The target was a PadR N-terminal domain-containing protein from Bacillota, a transcription regulator whose supplied sequence may be only one domain of the whole.

Target sequence: MDEKLIKTYVPMTETAFYILLSLMQPRHGYAITDNVKKMTKNRIVLGPGTIYGSLSKMKKDQLVAIIQEEKNRKIYQITELGKQVLRMEKSRIEELYTNSREASQHDEEGI

The binder was a nanobody of 113 residues, numbered here sequentially along the chain.

Starting design: QVQLVESGGGLVQPGRSLRLSCAASGYILSFLHTAWYRQAPGKQRELVASIFMSGRTKYADSVKGRFTISRDNGKNTVYLQMNSLKPEDTAVYYCNVRFIDYWGQGTQVTVSS

In silico complex, binder last:
Amino acid sequence: MDEKLIKTYVPMTETAFYILLSLMQPRHGYAITDNVKKMTKNRIVLGPGTIYGSLSKMKKDQLVAIIQEEKNRKIYQITELGKQVLRMEKSRIEELYTNSREASQHDEEGI
Amino acid sequence: QVQLVESGGGLVQPGRSLRLSCAASGYILSFLHTAWYRQAPGKQRELVASIFMSGRTKYADSVKGRFTISRDNGKNTVYLQMNSLKPEDTAVYYCNVRFIDYWGQGTQVTVSS
Repeated sequence: MDEKLIKTYVPMTETAFYILLSLMQPRHGYAITDNVKKMTKNRIVLGPGTIYGSLSKMKKDQLVAIIQEEKNRKIYQITELGKQVLRMEKSRIEELYTNSREASQHDEEGI
Repeated sequence: QVQLVESGGGLVQPGRSLRLSCAASGYILSFLHTAWYRQAPGKQRELVASIFMSGRTKYADSVKGRFTISRDNGKNTVYLQMNSLKPEDTAVYYCNVRFIDYWGQGTQVTVSS
């Protein structure tokens, strides 16, 4: 695995994270928007420009692939490389959260 | 595909030491939360020790002070140093990475007189 790729995506943007999570199942671009909206209870609503830009970049970096093309729709899915990068990012987030919790346990300010 | 291979188990007398190894291919363990688990006959698999990306470690209460988890990034390998072994430590030991759905064969540790 290319170390440059890891530095690009660990950490990754919140947008990239949710797009990769959505693509654990095959989806076209509009369905990604709907899934991210649902997962975040409307906190995150991705616009078309954001979706296209993110998918184009991640496809170029081989984290996602087009698995089917129909008329005017491309169906995307996360690749095995994308899953490995996602696991690395999940591990980073897990440690960040763990450290935050333990700092609060030793601090009576309750944050 | 990812492969995690456990080794270093064996039969030892109580009070002795063993060092287990977990060699990885397809993963870069320095970017992953890696852990050792164990399963004794008739019991559920339990977490023994884990190591985070930063190198921070955590241990089950039953092994604290006796076991040490470590990582050699150059060899892409995670170790479990087991000191002062007790019969209760008898189990098959597995290494695993968080967020994967795969378990290797493990390595048997038997502590008996």

No assay was run: the structures and every effect on binding described below were computed by models. In the modelled complex, the nanobody lay mainly against helical residues of the target, using all three of its CDR loops. In CDR1, I28, F31 and L32 gathered around the target's M88, with F31 also touching I6 and L32 touching R87. H33 made a backbone hydrogen bond to S91 and a side-chain hydrogen bond to E94. In CDR2, F52 lay against E95, M53 and S54 both reached S91, R92 or E95, and R56 and K58 formed salt bridges with E102, with R56 also hydrogen-bonded to N99. In CDR3, R98 paired with E94, F99 touched K90 and E94 and made a backbone hydrogen bond to R87, and I100 rested on R87.

## Design 1: L32D

The substitution L32D, in CDR1, was predicted to diminish binding by a large margin, so the starting design remained the parent. L32 had packed against the target's R87 and M88. The model found no reliable placement for D32, so its new contacts cannot be read. A likely reason is that a small, charged side chain could not replace leucine's greasy contact with M88.

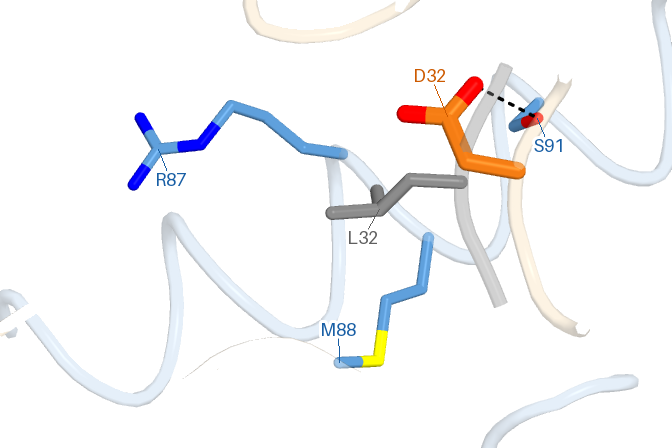
L32D in CDR1, with the old side chain in gray, the new one in orange and the target's R87, M88 and S91 in blue. Only one of the repeated predictions is pictured each time, with dashes for its possible hydrogen bonds; the description keeps to bonds found in a majority of the models.

## Design 2: F31P

Replacing the CDR1 phenylalanine in F31P was expected to hurt binding, and the parent stayed unchanged. F31 had sat against I6 and M88, two hydrophobic residues of the target. P31 could not be positioned with confidence. Proline is smaller and not aromatic, so it probably offered these residues less surface.

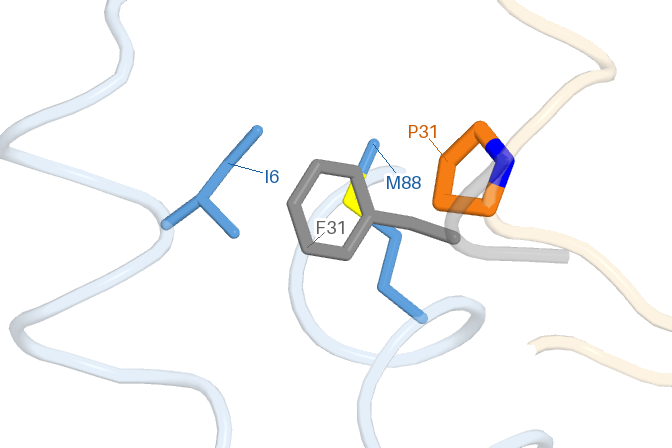
F31P in CDR1, beside the target's I6 and M88.

## Design 3: F99V

With F99V, in CDR3, the modelled interaction got much weaker, and the parent was kept. F99 had packed on the target's K90 and E94, while its backbone hydrogen-bonded to R87. No dependable position emerged for V99. The loss of phenylalanine's bulk may have been responsible, but without a trustworthy placement the contacts do not settle it.

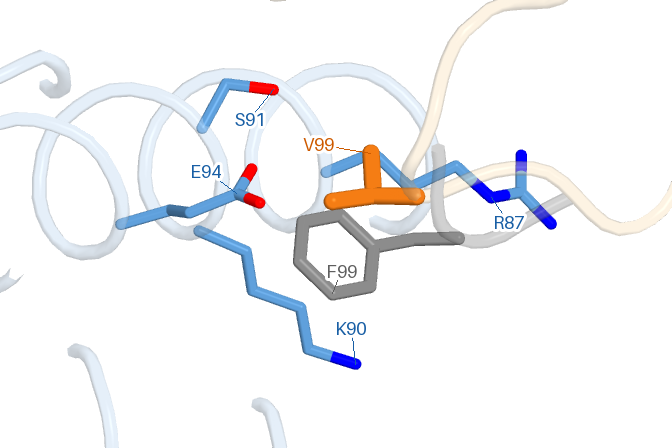
F99V in CDR3, near the target's R87, K90, S91 and E94.

## Design 4: F52L

F52L, in CDR2, was predicted to weaken binding greatly, so it was not carried forward. In the parent, F52 packed on the target's E95. The modelled position of L52 was too uncertain to interpret. Leucine is hydrophobic too, which suggests that greasiness alone was not enough here and that the broad, flat phenylalanine ring mattered.

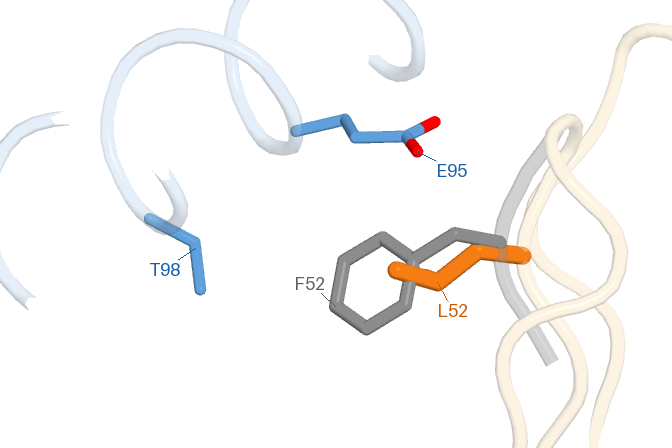
F52L in CDR2, with the target's E95 and T98.

## Design 5: I100D

I100D, in CDR3, was predicted to boost binding, and this design became the new parent. I100 had only packed against the target's R87; D100 kept that contact and added a salt bridge to the same residue. The likely benefit was the pairing of a negative side chain with a positive one.

Neighboring contacts changed as well. Y27 now packed on R87, I28 on M1 and F52 on T98, whereas M53 lost its packing on S91 and its backbone hydrogen bond to E95.

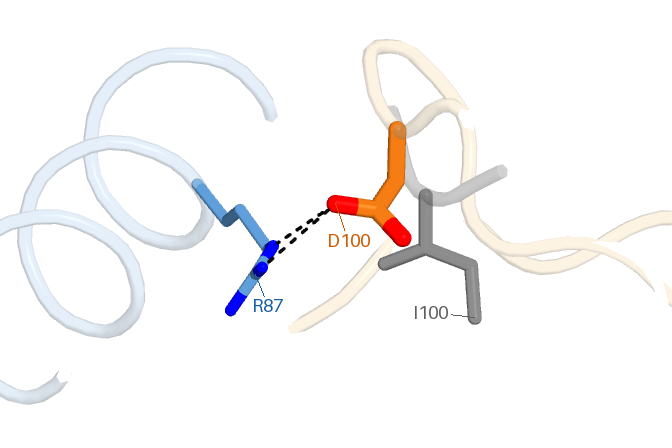
I100D in CDR3, facing the target's R87.

## Design 6: H33P

Made in CDR1 of the new parent, H33P was expected to hurt binding, and the parent did not change. H33 had made a backbone hydrogen bond to the target's S91 and had both hydrogen-bonded to and packed on E94. P33 packed on M88 and S91 instead, without either hydrogen bond. Proline has no polar side chain with which to replace histidine's link to E94, which probably contributed.

The whole pose also shifted. F52 gained contact with E94, M53 with M88 and K58 with T98, while Y27 lost R87 and I28 lost both M1 and M88.

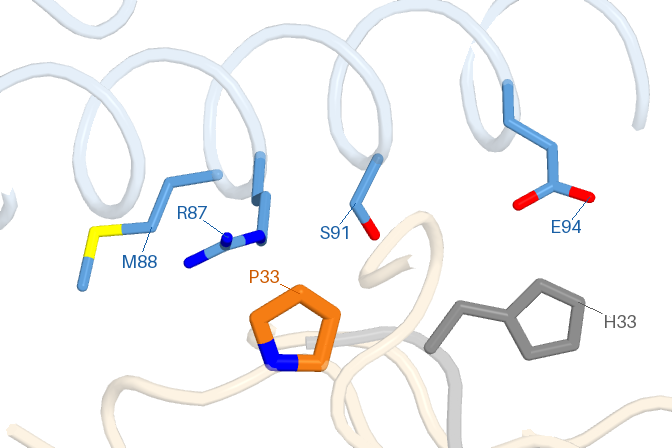
H33P in CDR1, with the target's R87, M88, S91 and E94.

## Design 7: F31A

The modelled interaction got weaker with F31A, in CDR1, so phenylalanine was retained. F31 had packed on the target's I6 and M88. A31 still touched M88 but no longer reached I6. The simplest inference is size: alanine's single methyl group was too short to cover both residues.

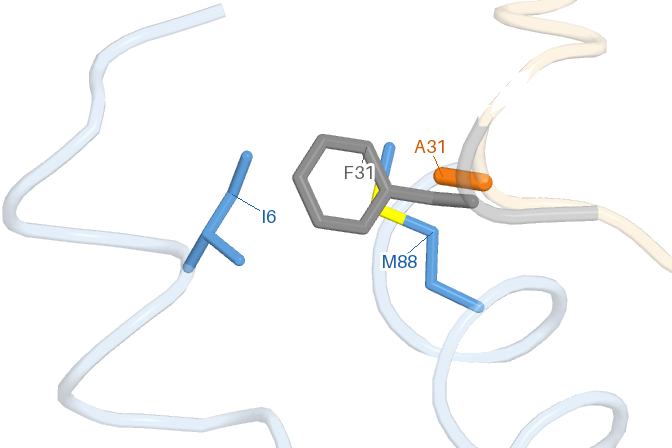
F31A in CDR1, beside the target's I6 and M88.

## Design 8: R98M

R98M, in CDR3, was predicted to leave binding about the same, and the parent was kept. R98 had formed a salt bridge with the target's E94, whereas M98 made no lasting contact with the target. An opposite-charge pair was therefore lost at little predicted cost. It may have contributed little in this setting, though the contacts do not show why.

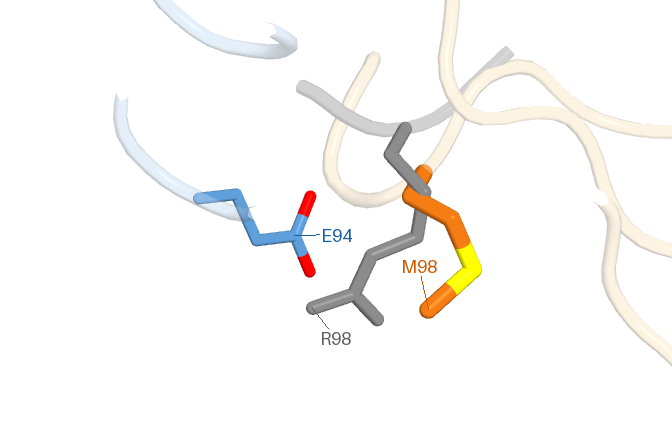
R98M in CDR3, near the target's E94.

## Design 9: R56W

For R56W, in CDR2, the prediction was weaker binding, and R56 stayed in the parent. This arginine had hydrogen-bonded to the target's N99 and formed a salt bridge with E102. W56 packed on T98 instead, and F52 lost its own contact with T98. Tryptophan carries no positive charge to pair with E102, a probable reason for the decline.

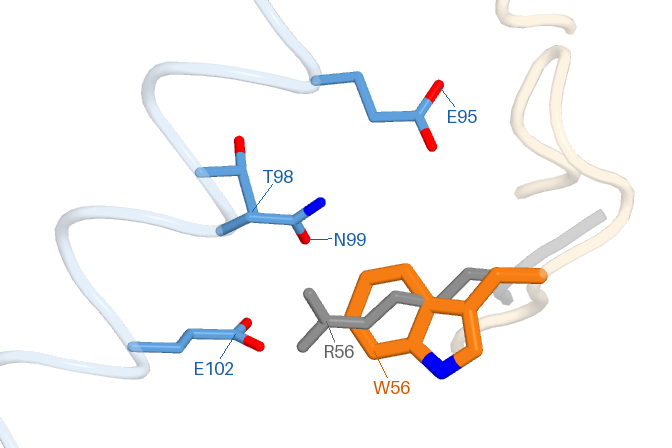
R56W in CDR2, with the target's E95, T98, N99 and E102.

## Design 10: F52K

F52K, in CDR2, was expected to hurt binding severely, so the parent again stayed as it was. F52 had packed on the target's E95 and T98. K52 had no position the model could support. A positive lysine might have been expected to suit the negative E95, but charge evidently did not make up for the missing aromatic ring in this prediction.

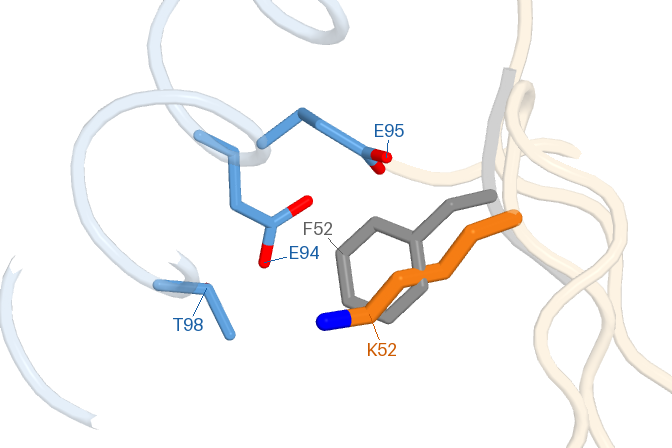
F52K in CDR2, near the target's E94, E95 and T98.

## Design 11: D100V

Returning a hydrophobic residue to this CDR3 position, D100V was predicted to diminish binding, and D100 was retained. D100 had both packed on the target's R87 and formed a salt bridge with it; V100 kept only the packing. Valine is close to aspartate in size but uncharged, so the missing salt bridge was the probable cause.

Elsewhere, M53 regained contact with S91, while Y27 lost R87 and I28 lost M1.

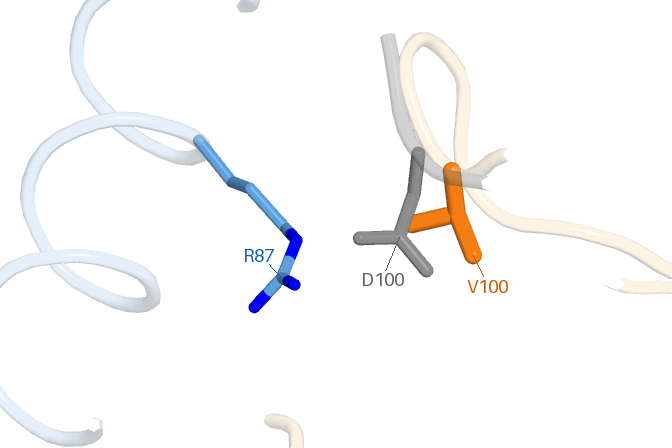
D100V in CDR3, facing the target's R87.

## Design 12: S54H

S54H, in CDR2, was predicted to weaken binding, leaving the parent in place. S54 had held the target's E95 through two hydrogen bonds, one from its backbone and one from its side chain. H54 packed on E95 but made neither bond. Histidine is polar as well, so its greater bulk may have been what disturbed this close arrangement.

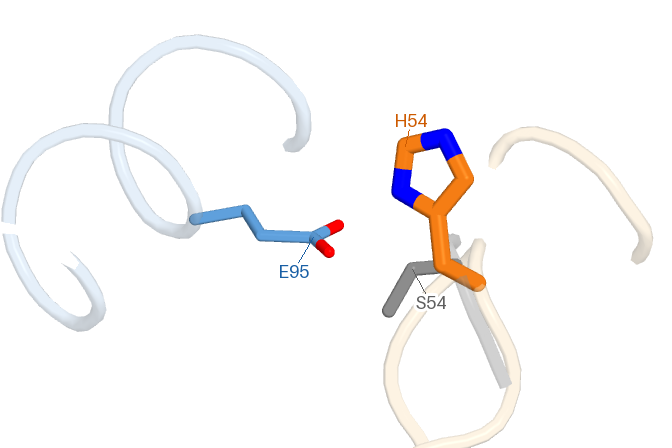
S54H in CDR2, beside the target's E95.

## Design 13: F52L

Tested again, now alongside D100, F52L was still expected to hurt binding, and it was not adopted. F52 had packed on the target's E95 and T98. L52 kept only a marginal contact with E95 and none with T98, and the neighboring S54 lost its backbone hydrogen bond to E95. Leucine's smaller, non-aromatic side chain probably covered too little of this surface.

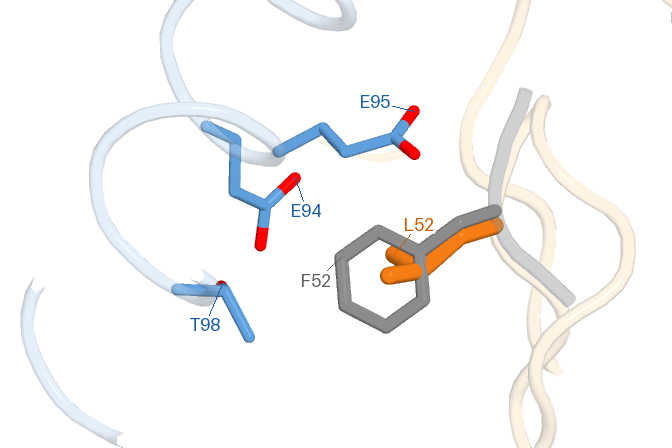
F52L in CDR2 of the D100 parent, with the target's E94, E95 and T98.

## Design 14: M53F

M53F, in CDR2, was predicted to strengthen binding, and it joined I100D in the new parent. M53 had packed only on the target's R92. F53 reached much further, touching V10, S91, R92 and E95. The wide aromatic ring probably covered more of this mixed patch than methionine's narrow chain did.

I28 also gained contact with Q84, while F31 lost its contact with I6, so the gain was not without a modelled loss.

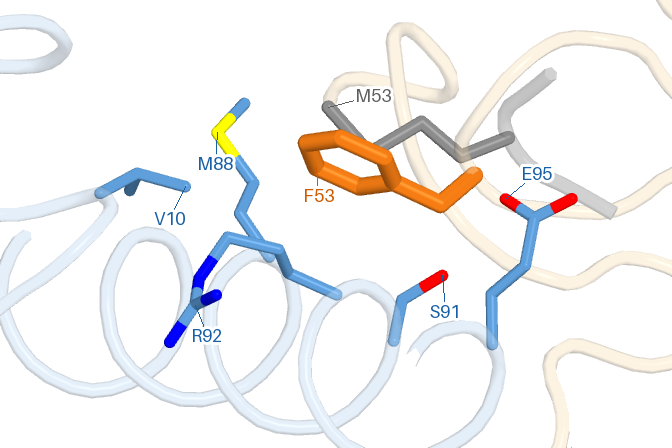
M53F in CDR2, with the target's V10, M88, S91, R92 and E95.

## Design 15: Y27V

No clear change in binding was predicted for Y27V, in CDR1, and the parent kept its tyrosine. Y27 had packed on the target's R87, and V27 did the same. That shared contact may explain the similar result, suggesting that an aromatic ring was not essential here. F99 also gained contact with S91, without a noticeable predicted benefit.

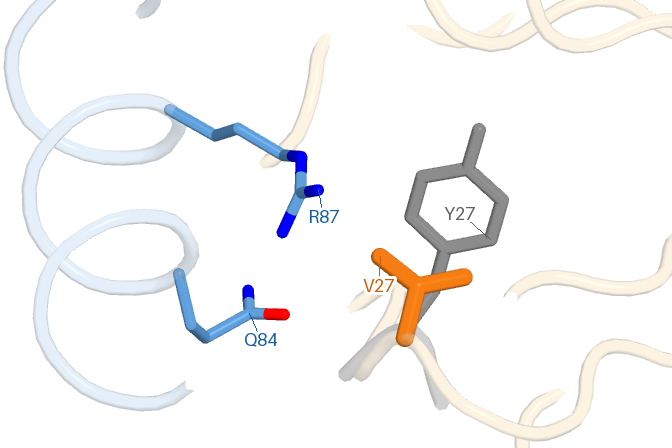
Y27V in CDR1, near the target's Q84 and R87.

## Design 16: G26L

G26L, at the start of CDR1, was predicted to diminish binding, so glycine remained. G26 had made only marginal contact with the target's Q84 and R87. L26 gained a backbone hydrogen bond to Q84, but I28 lost its packing on that residue. The contacts alone do not clearly explain the decline; the added bulk where glycine had been may have disturbed the loop.

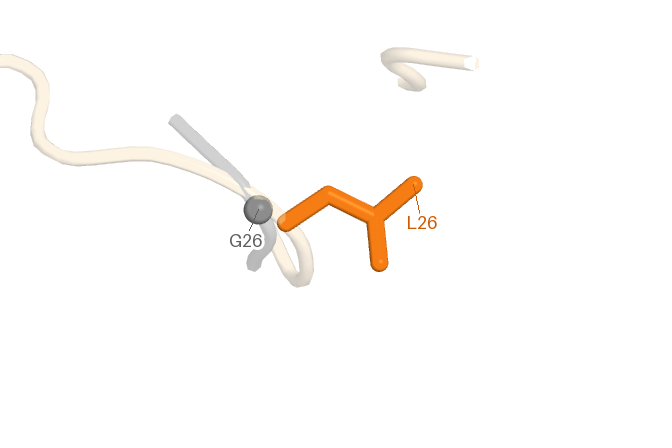
G26L in CDR1, where no target residue lies close enough to be drawn.

## Design 17: F99V

On the parent carrying I100D and M53F, F99V was predicted to boost binding, and it was carried forward. F99 had packed only on the target's E94 in this parent. V99 packed on R87 and K90 instead, while R98 lost its salt bridge with E94. The smaller valine may have suited the rearranged CDR3 better.

The same substitution had been predicted to do serious harm in the starting design. Two residues had changed since then, so the reversal cannot be assigned to either one.

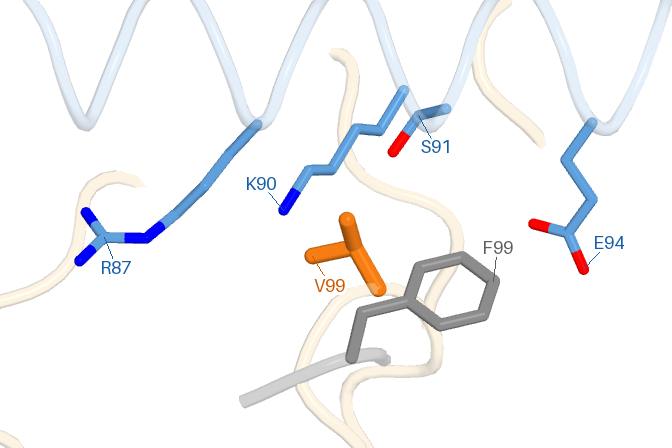
F99V in CDR3 of the D100 and F53 parent, with the target's R87, K90, S91 and E94.

## The best design

The best design overall carried three substitutions relative to the start: M53F, F99V and I100D. It was predicted to bind far better than the starting design, although confidence in its modelled interface was only moderate.

Final design: QVQLVESGGGLVQPGRSLRLSCAASGYILSFLHTAWYRQAPGKQRELVASIFFSGRTKYADSVKGRFTISRDNGKNTVYLQMNSLKPEDTAVYYCNVRVDDYWGQGTQVTVSS

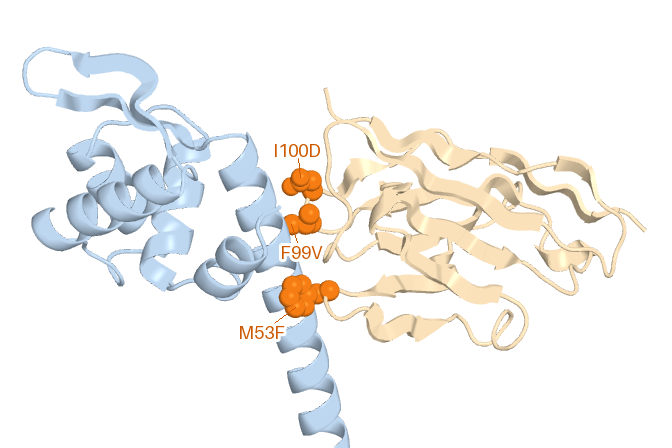
The whole final complex, with the target in pale blue, the binder in pale orange and the three substituted side chains as orange spheres.

## What this target wants from a binder

The predictions favored an acidic residue at position 100. Aspartate paired with the target's R87, and both isoleucine and valine ranked lower there. Beside it, position 99 depended on its surroundings: valine was predicted to hurt in the starting design but to help once D100 and F53 were present. It is best retested whenever its neighbors change.

Large aromatic residues were favored in CDR2. F52 outperformed leucine in two backgrounds and lysine in one, so neither plain greasiness nor a positive charge replaced it against E95 and T98. At position 53, phenylalanine surpassed methionine and spread across V10, S91, R92 and E95, though no other residue was tried.

In CDR1, the M88 region favored hydrophobic side chains. F31 was preferred to alanine and proline, and L32 to aspartate, the only alternative tested. H33 was favored over proline, consistent with its hydrogen bonds to S91 and E94.

Along E95, N99 and E102, the predictions favored small, polar S54 over histidine and positive R56 over tryptophan. K58 also paired with E102, but it was never varied, so its importance is only inferred.

Not every contact deserved equal protection. Position 27 accepted valine, and R98 could become methionine with little predicted change; the best design itself lacked the R98 salt bridge with E94. The predictions advise against proline at 31 or 33, leucine at 26, an acid at 32, and the loss of the positive charge at 56.